# Mutating a minibinder against an Opitutus zinc ribbon protein

The target is the C4-type zinc ribbon domain-containing protein from Opitutus sp. ER46, possibly one domain of it.

Target sequence: MNQMMLTLLEAQKVLLTNSDPKANTPVIEALRAKVPAPVLAHFLRLVAQHRKGVAEVRNGVCSQCHIRLPASMAAVMVKSDDIHVCEQCGSFLVLADLPSAQPTPAPTAPKTPRARKYSRQLAA

Starting minibinder, 66 residues: QNYREPRRIVEKLAKEDPELYKKARILFKIMRAEGGGSLEELKKKFRDFNEEYYRRFLRFVERELQ

The predicted pose of the binder on its target:
């Protein structure tokens, strides 16, 4: 499970239910510290169109466009913390809560030297 | 080969710069989702992401196009 996608999923619950720019500004600013700019820009573009920037996948089906993913992509999503994008609607994808004990990496490493390296800014 | 296609450039990174490859894969997927397909659009994504990765990507592209 990709932590960046979980962060975006939580934020979009607020952003899609509240169209007040002033109420949304702190949410967006918090995301800038956690999400690389090109990822955030794509997410916000979708949300501005009243679409899910991150869509849950349930039974191999994208919750934004309701089209079934290829079986190979669904299998890769179970095993990988890579970023996945729906080819039909462009939403980022996250699996619905998995009942199995799938490893969910904690990709935000302890920071040195974040001291540090920028652990989730795709660290340079 | 035609290195104007960003997919082929990204595929070559897998052996030569695996760290940059991980970033390039993500940025390429985003670009494709937005309807883009040009190397220039991928370069812009890198610039927005990180200046140092941007310079590394440009240097790699220049080497491959020689």
């Amino acid at each position: 499970m990709n932590q960046m996608m979980l962060t975006l999923l939580e934020a979009q619950k607020v952003l899609l239910t509240n169209s007040d720019p002033k109420a949304n500004t702190p949410v967006i600013e918090a995301l800038r510290a956690k999400v690389p700019a090109p990822v955030l820009a794509h997410f916000l573009r979708l949300v501005a169109q009243h679409r899910k920037g991150v869509a849950e996948v349930r039974n191999g089906v994208c919750s934004q466009c309701h089209i079934r993913l290829p079986a190979s992509m669904a299998a890769v999503m179970v095993k990988s913390d890579d970023i996945h994008v729906c080819e039909q609607c462009g939403s980022f994808l996250v699996l619905a809560d998995l009942p199995s004990a799938q490893p969910t990496p904690a990709p935000t490493a302890p920071k040195t030297p974040r001291a540090r390296k920028y652990s989730r800014q795709l660290a340079a | 080969q035609n290195y104007r296609e960003p997919r082929r450039i990204v595929e070559k990174l897998a052996k030569e710069d695996p760290e940059l490859y991980k970033k390039a894969r993500i940025l390429f997927k985003i670009m494709r989702a937005e309807g883009g397909g040009s190397l220039e659009e991928l370069k812009k994504k890198f610039r927005d992401f990180n200046e140092e990765y941007y310079r590394r990507f440009l240097r790699f592209v220049e080497r491959e196009l020689q």

The target site includes helical Pro38, Val39, His42 and Arg45, strand residue Phe92, and loop residues Pro36, Asp82 to Val85, and Glu87. The binder meets it with helices 2 and 3. Structures and outcomes alike are computed, not measured in an assay. Each variant is compared with the parent, the best design so far.

## The proline patch and helix 2

Phe49Tyr changes a helix 3 residue resting on target Pro36 and Pro38. The prediction flags a possible affinity gain, and this variant becomes the parent. Tyrosine keeps both prolines, while binder Glu34 gains a salt bridge to target Arg45. Aromatic rings generally suit proline, but the contacts show no direct role for the hydroxyl.

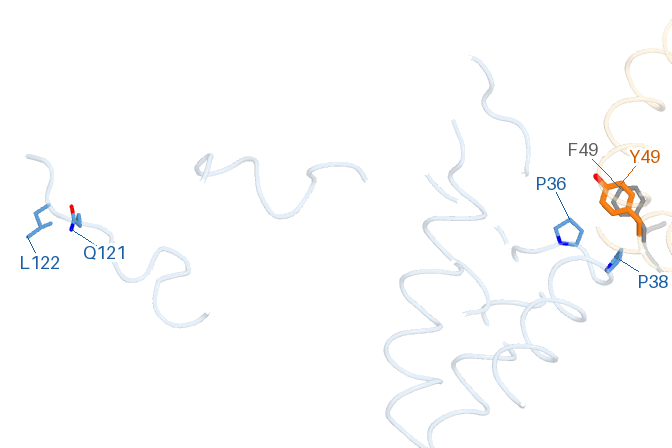
Phe49Tyr, old side chain gray and new orange, with target Pro36, Pro38, Gln121 and Leu122 in blue. Each close-up shows one of several predicted models, with close polar atoms joined by dashes; the text follows the consensus of the predictions, so the two can differ.

Ile30Ser/Glu34Asp alters helix 2, where Ile30 lies against target Val39, His42 and Phe92, and Glu34 hydrogen-bonds to target His42 and pairs with Arg45. The pair is worth a look because it severely impairs predicted binding. No reliable pose emerges; small, polar serine may leave the hydrophobic patch uncovered.

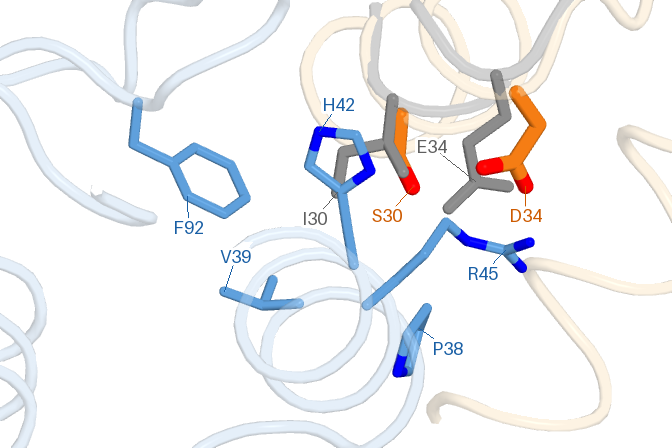
Ile30Ser/Glu34Asp laid onto the parent's pose, with target Pro38, Val39, His42, Arg45 and Phe92.

Lys29Leu/Ile30Leu/Glu34Asp changes the same positions plus Lys29, which hydrogen-bonds to the backbone of target Ile83. Once these mutations are in, the binder is predicted to bind far more loosely. Leu29 has no stable partner, Leu30 loses target Val39, Asp34 keeps only target Arg45, and binder Arg25 loses its salt bridge to target Asp82. Any of these losses could contribute.

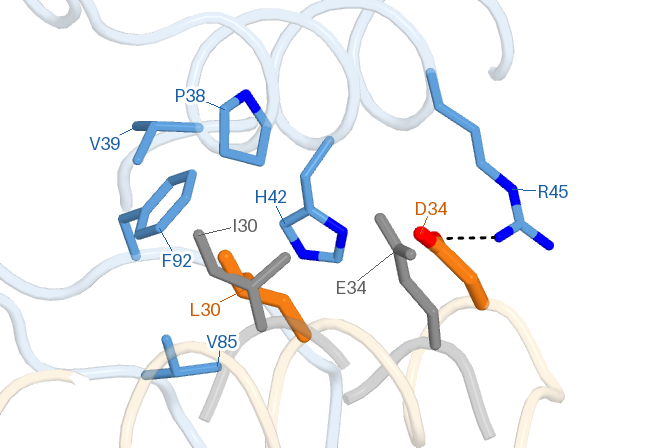
Ile30Leu/Glu34Asp with target Pro38, Val39, His42, Arg45, Val85 and Phe92.

## Helices 1 and 2

Lys12Arg replaces a helix 1 residue with no consistent target contact. It appears to have essentially no effect on predicted binding, so the parent stays. Arginine keeps the charge and likewise finds no partner.

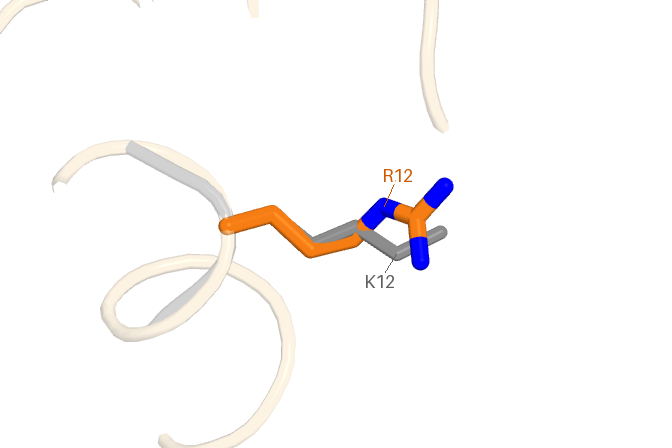
Lys12Arg, with the parent laid onto the new pose and no target residue close enough to draw.

Glu34Tyr replaces the acid that engages target His42 and Arg45. The computed verdict against this target: strongly unfavorable. The binder cannot be placed with confidence. Tyrosine cannot form the salt bridge, and its ring may fit poorly.

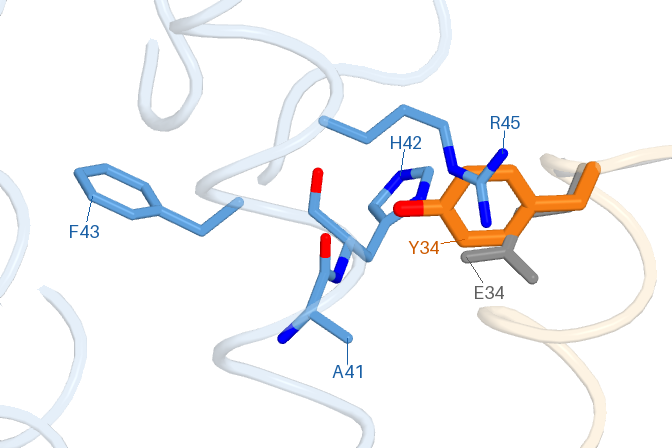
Glu34Tyr laid onto the parent's pose, with target Ala41, His42, Phe43 and Arg45.

Ile26Pro/Ile30Val changes the isoleucine touching target Ile83 and the one covering target Val39, His42 and Phe92. With this pair, predicted binding weakens sharply. The pose is uncertain; proline probably distorts helix 2, and the smaller valine may add to the damage.

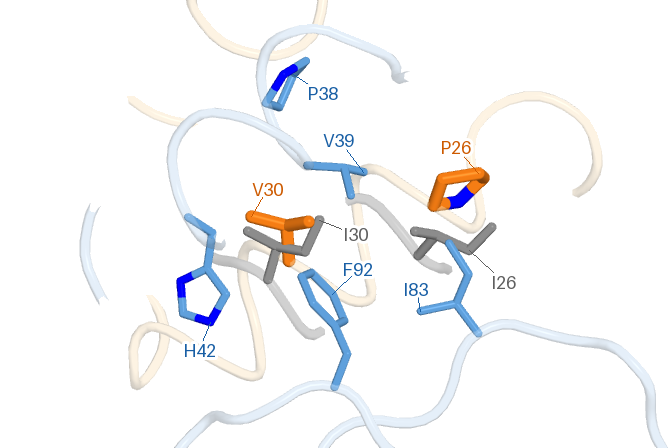
Ile26Pro/Ile30Val with target Pro38, Val39, His42, Ile83 and Phe92.

Glu11Arg/Ile26Thr/Arg32Met changes the contact with target Ile83 at position 26, along with Glu11 in helix 1 and Arg32 in helix 2, neither in regular target contact. The prediction flags a possible affinity gain, and all three carry forward. Thr26 still touches Ile83, perhaps because it is branched like isoleucine, while Arg11 and Met32 remain unengaged. These contacts do not explain the gain.

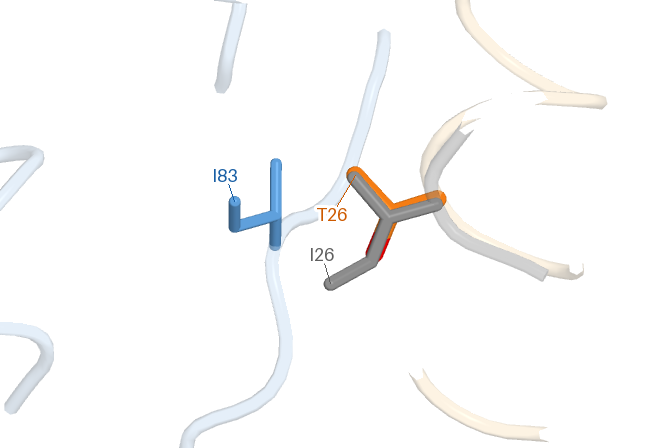
Ile26Thr with target Ile83.

Lys22Arg/Ile30Val alters a helix 2 lysine that grazes target Asp82, plus the isoleucine on the hydrophobic patch. It merits attention because modelled binding falls steeply. The pose shifts, and Arg22 forms a salt bridge with Asp82, while Val30 keeps target His42 and Phe92 but loses Val39. The added charge pair apparently cannot offset poorer packing.

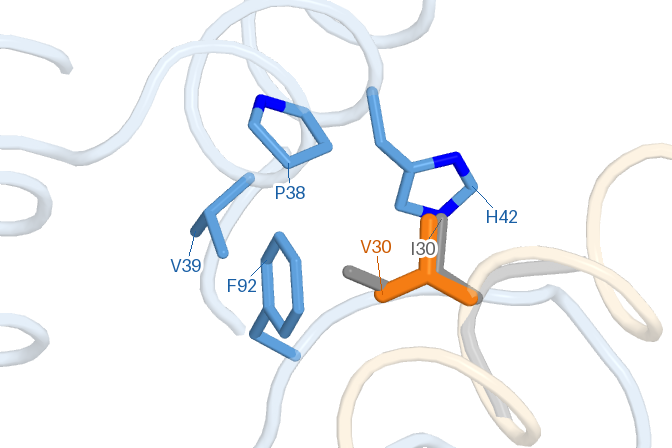
Ile30Val with target Pro38, Val39, His42 and Phe92.

## Along the target from Pro36 to Arg45

Thr26Met/Tyr49Trp enlarges the residues facing target Ile83 and the two prolines, respectively. With both in place, the binder is expected to bind about as before, and the parent stays. In a shifted pose, Met26 adds target Val39 while Trp49 loses target Pro36. Binder Ile30 adds target Pro38 and Ile83, and Lys29 trades target Val85 for the Ile83 backbone. Gains and losses may cancel.

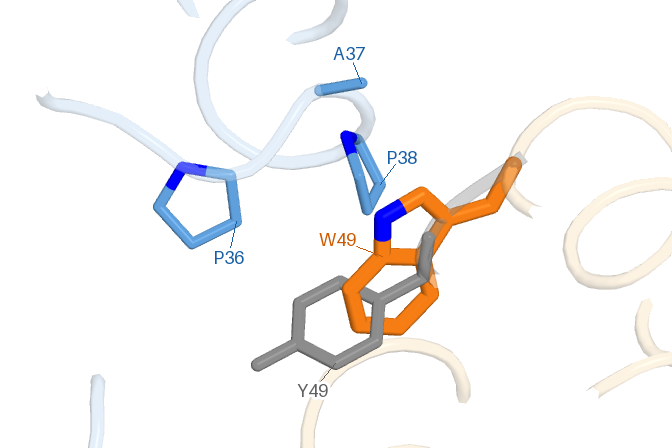
Tyr49Trp with target Pro36, Ala37 and Pro38.

Leu27Glu/Ile30Val replaces the helix 2 leucine on target Pro38 and again shortens the isoleucine over target Phe92. The pair appears to impair predicted binding severely. No dependable pose results. A charge beside nonpolar proline is plausibly costly, though valine could also be responsible.

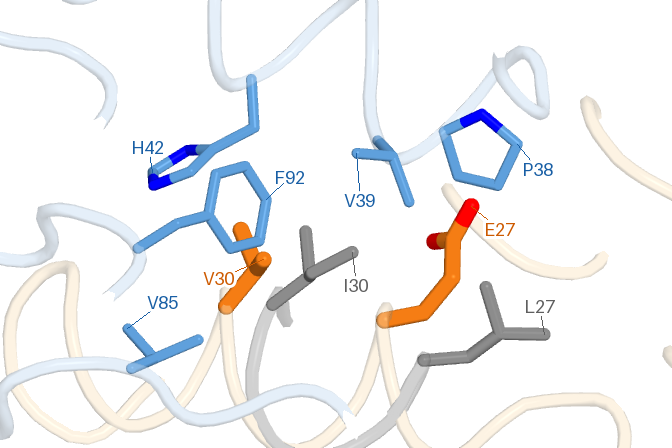
Leu27Glu/Ile30Val with target Pro38, Val39, His42, Val85 and Phe92.

Glu34Asp, now alone, shortens the acid lying against target His42 and Arg45. Predicted effect on target binding: unfavorable. Aspartate keeps the hydrogen bond and salt bridge but loses packing against both residues, suggesting that glutamate's extra methylene matters alongside its charge.

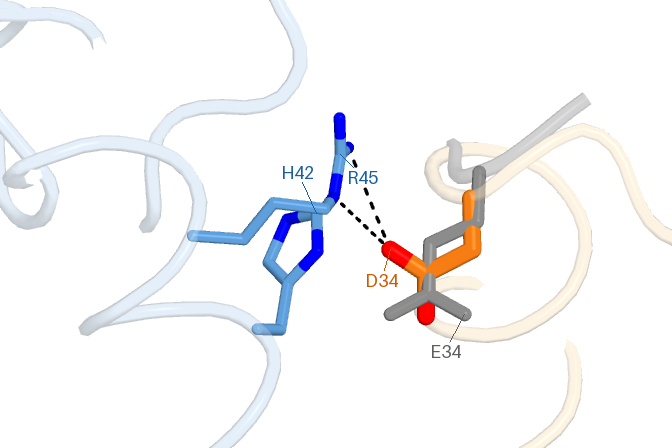
Glu34Asp with target His42 and Arg45.

Tyr49Gln removes the ring that sits on target Pro36 and Pro38. With glutamine, computed binding weakens greatly. No trustworthy pose is found; a flexible amide is probably a poor substitute for a flat aromatic face.

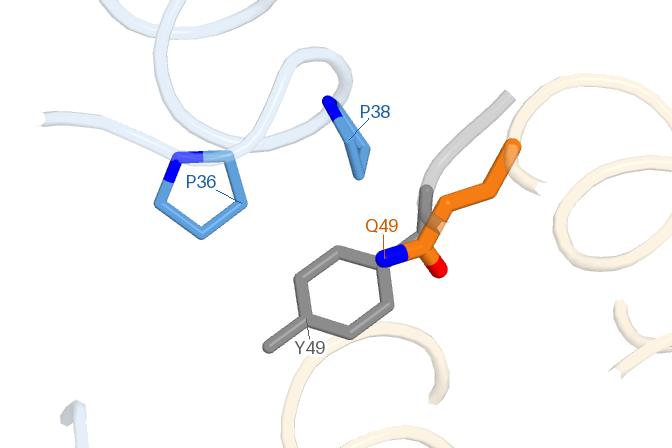
Tyr49Gln with target Pro36 and Pro38.

## The Asp82 loop and binder helices 2 to 4

Lys29Arg/Glu34Asp changes a lysine now resting on target Val85, together with the partner of target His42 and Arg45. The prediction flags a possible affinity loss. Arg29 keeps Val85, and Asp34 again retains its polar bonds without the packing. The resemblance to Glu34Asp alone suggests arginine changes little.

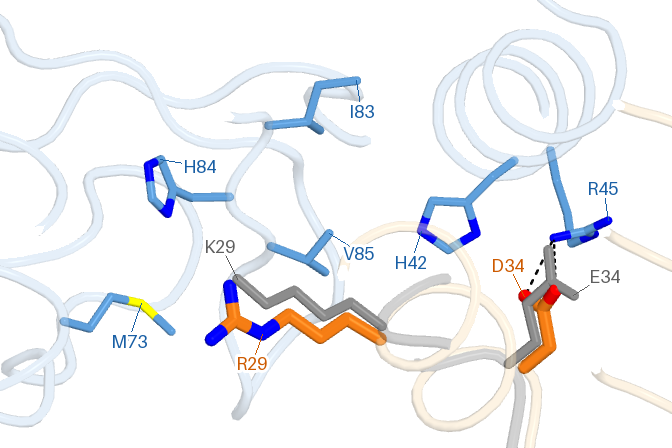
Lys29Arg/Glu34Asp with target His42, Arg45, Met73, Ile83, His84 and Val85.

Lys22His/Lys29Leu replaces the lysines that brush target Asp82 and lean on Val85. The pair is worth a look because it improves predicted binding, and it becomes the parent. The pose shifts: His22 meets target Val76, Leu29 only skims Val85, and binder Lys23 and Arg25 form salt bridges with target Asp82 and Glu87, respectively. Meanwhile Ile30 loses target Val39, Tyr49 loses target Pro38, and Glu34 loses its hydrogen bond to target His42. The new charge pairs may outweigh these losses, but neither mutation can be credited alone.

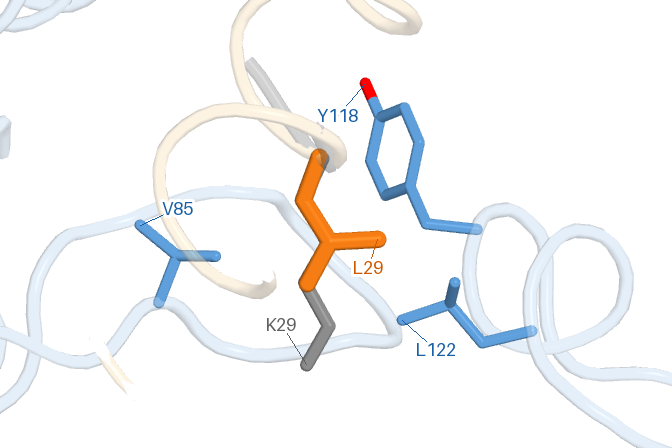
Lys29Leu, with the parent laid onto the new pose, beside target Val85, Tyr118 and Leu122.

Tyr53Ala trims a helix 4 residue with no persistent target contact. Once the mutation is made, the binder is predicted to bind more tightly, and it carries forward. Alanine has no partner either, although binder Lys23 now also packs against target Asp82. The effect is presumably indirect.

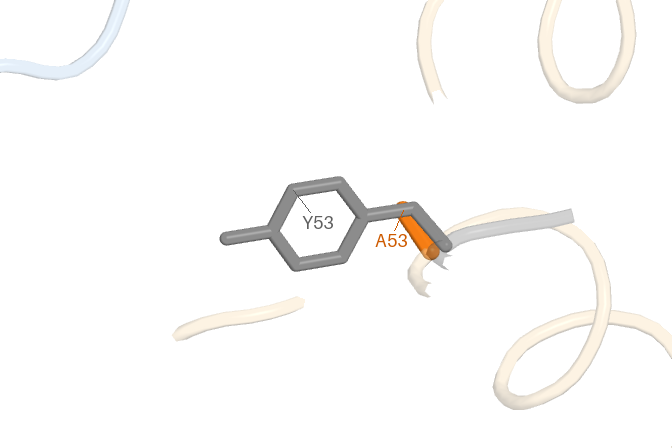
Tyr53Ala, with no target residue close enough to draw.

Lys23His/Arg25Asn/Tyr49Phe changes the lysine paired with target Asp82, the arginine on target Met73 and Glu87, and the tyrosine now against target Pro36, Val39 and Ile83. It appears to impair predicted binding heavily, and the parent stays. His23 and Asn25 disengage, Phe49 trades Ile83 for target Pro38, and binder His22 picks up Asp82. The lost salt bridges are a likely cause, though phenylalanine may contribute.

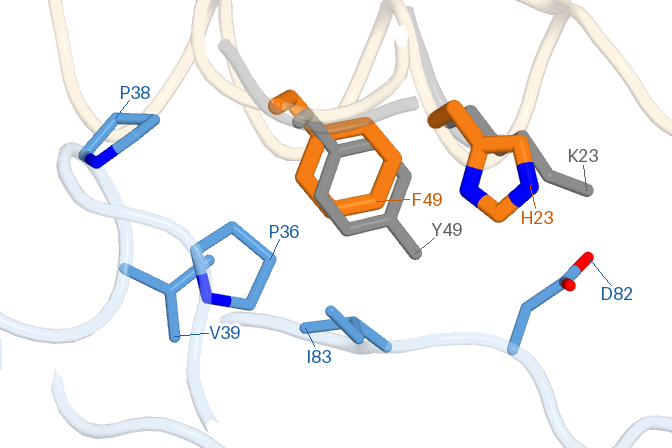
Lys23His/Tyr49Phe with target Pro36, Pro38, Val39, Asp82 and Ile83.

## The whole interface

The best design carries Glu11Arg/Lys22His/Ile26Thr/Lys29Leu/Arg32Met/Phe49Tyr/Tyr53Ala. Its predicted binding is far better than the starting design's, and its interface is modelled with confidence.

Final sequence: QNYREPRRIVRKLAKEDPELYHKARTLFLIMMAEGGGSLEELKKKFRDYNEEAYRRFLRFVERELQ

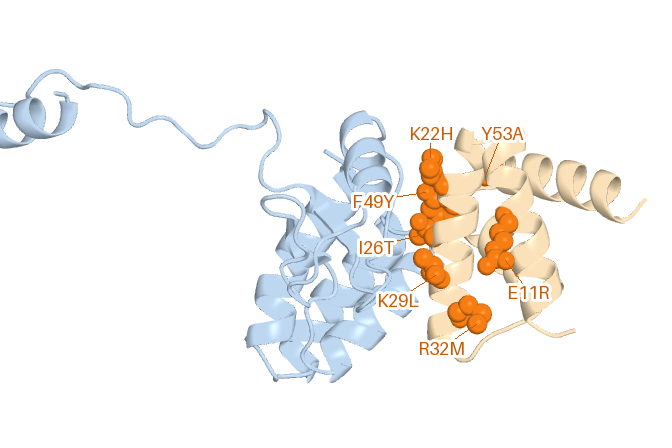
The final complex, target pale blue and binder pale orange, with side chains that differ from the start as orange spheres.

The predictions favor a binder whose helix 2 combines a hydrophobic center with charged flanks. Ile30 covers target His42 and Phe92, and Leu27 covers target Pro38. On one flank, Glu34 reaches target Arg45; on the other, basic Lys23 and Arg25 pair with target Asp82 and Glu87. Helix 3 adds an aromatic ring at position 49, with tyrosine preferred over phenylalanine, while binder Lys45 and Asp48 also touch target Pro38.

Binder positions 22, 26 and 29 seem more adaptable. In the final design, His22 meets target Val76 and His84, Thr26 hydrogen-bonds to the target Ile83 backbone, and Leu29 rests on target Val85.

The predictions disfavor aspartate or tyrosine at binder position 34 and glutamine at 49. Every variant replacing Ile30 fares far worse, although each carries other mutations. With the same caveat, they argue against proline at 26, an acid at 27, and removing the positive charges at 23 and 25.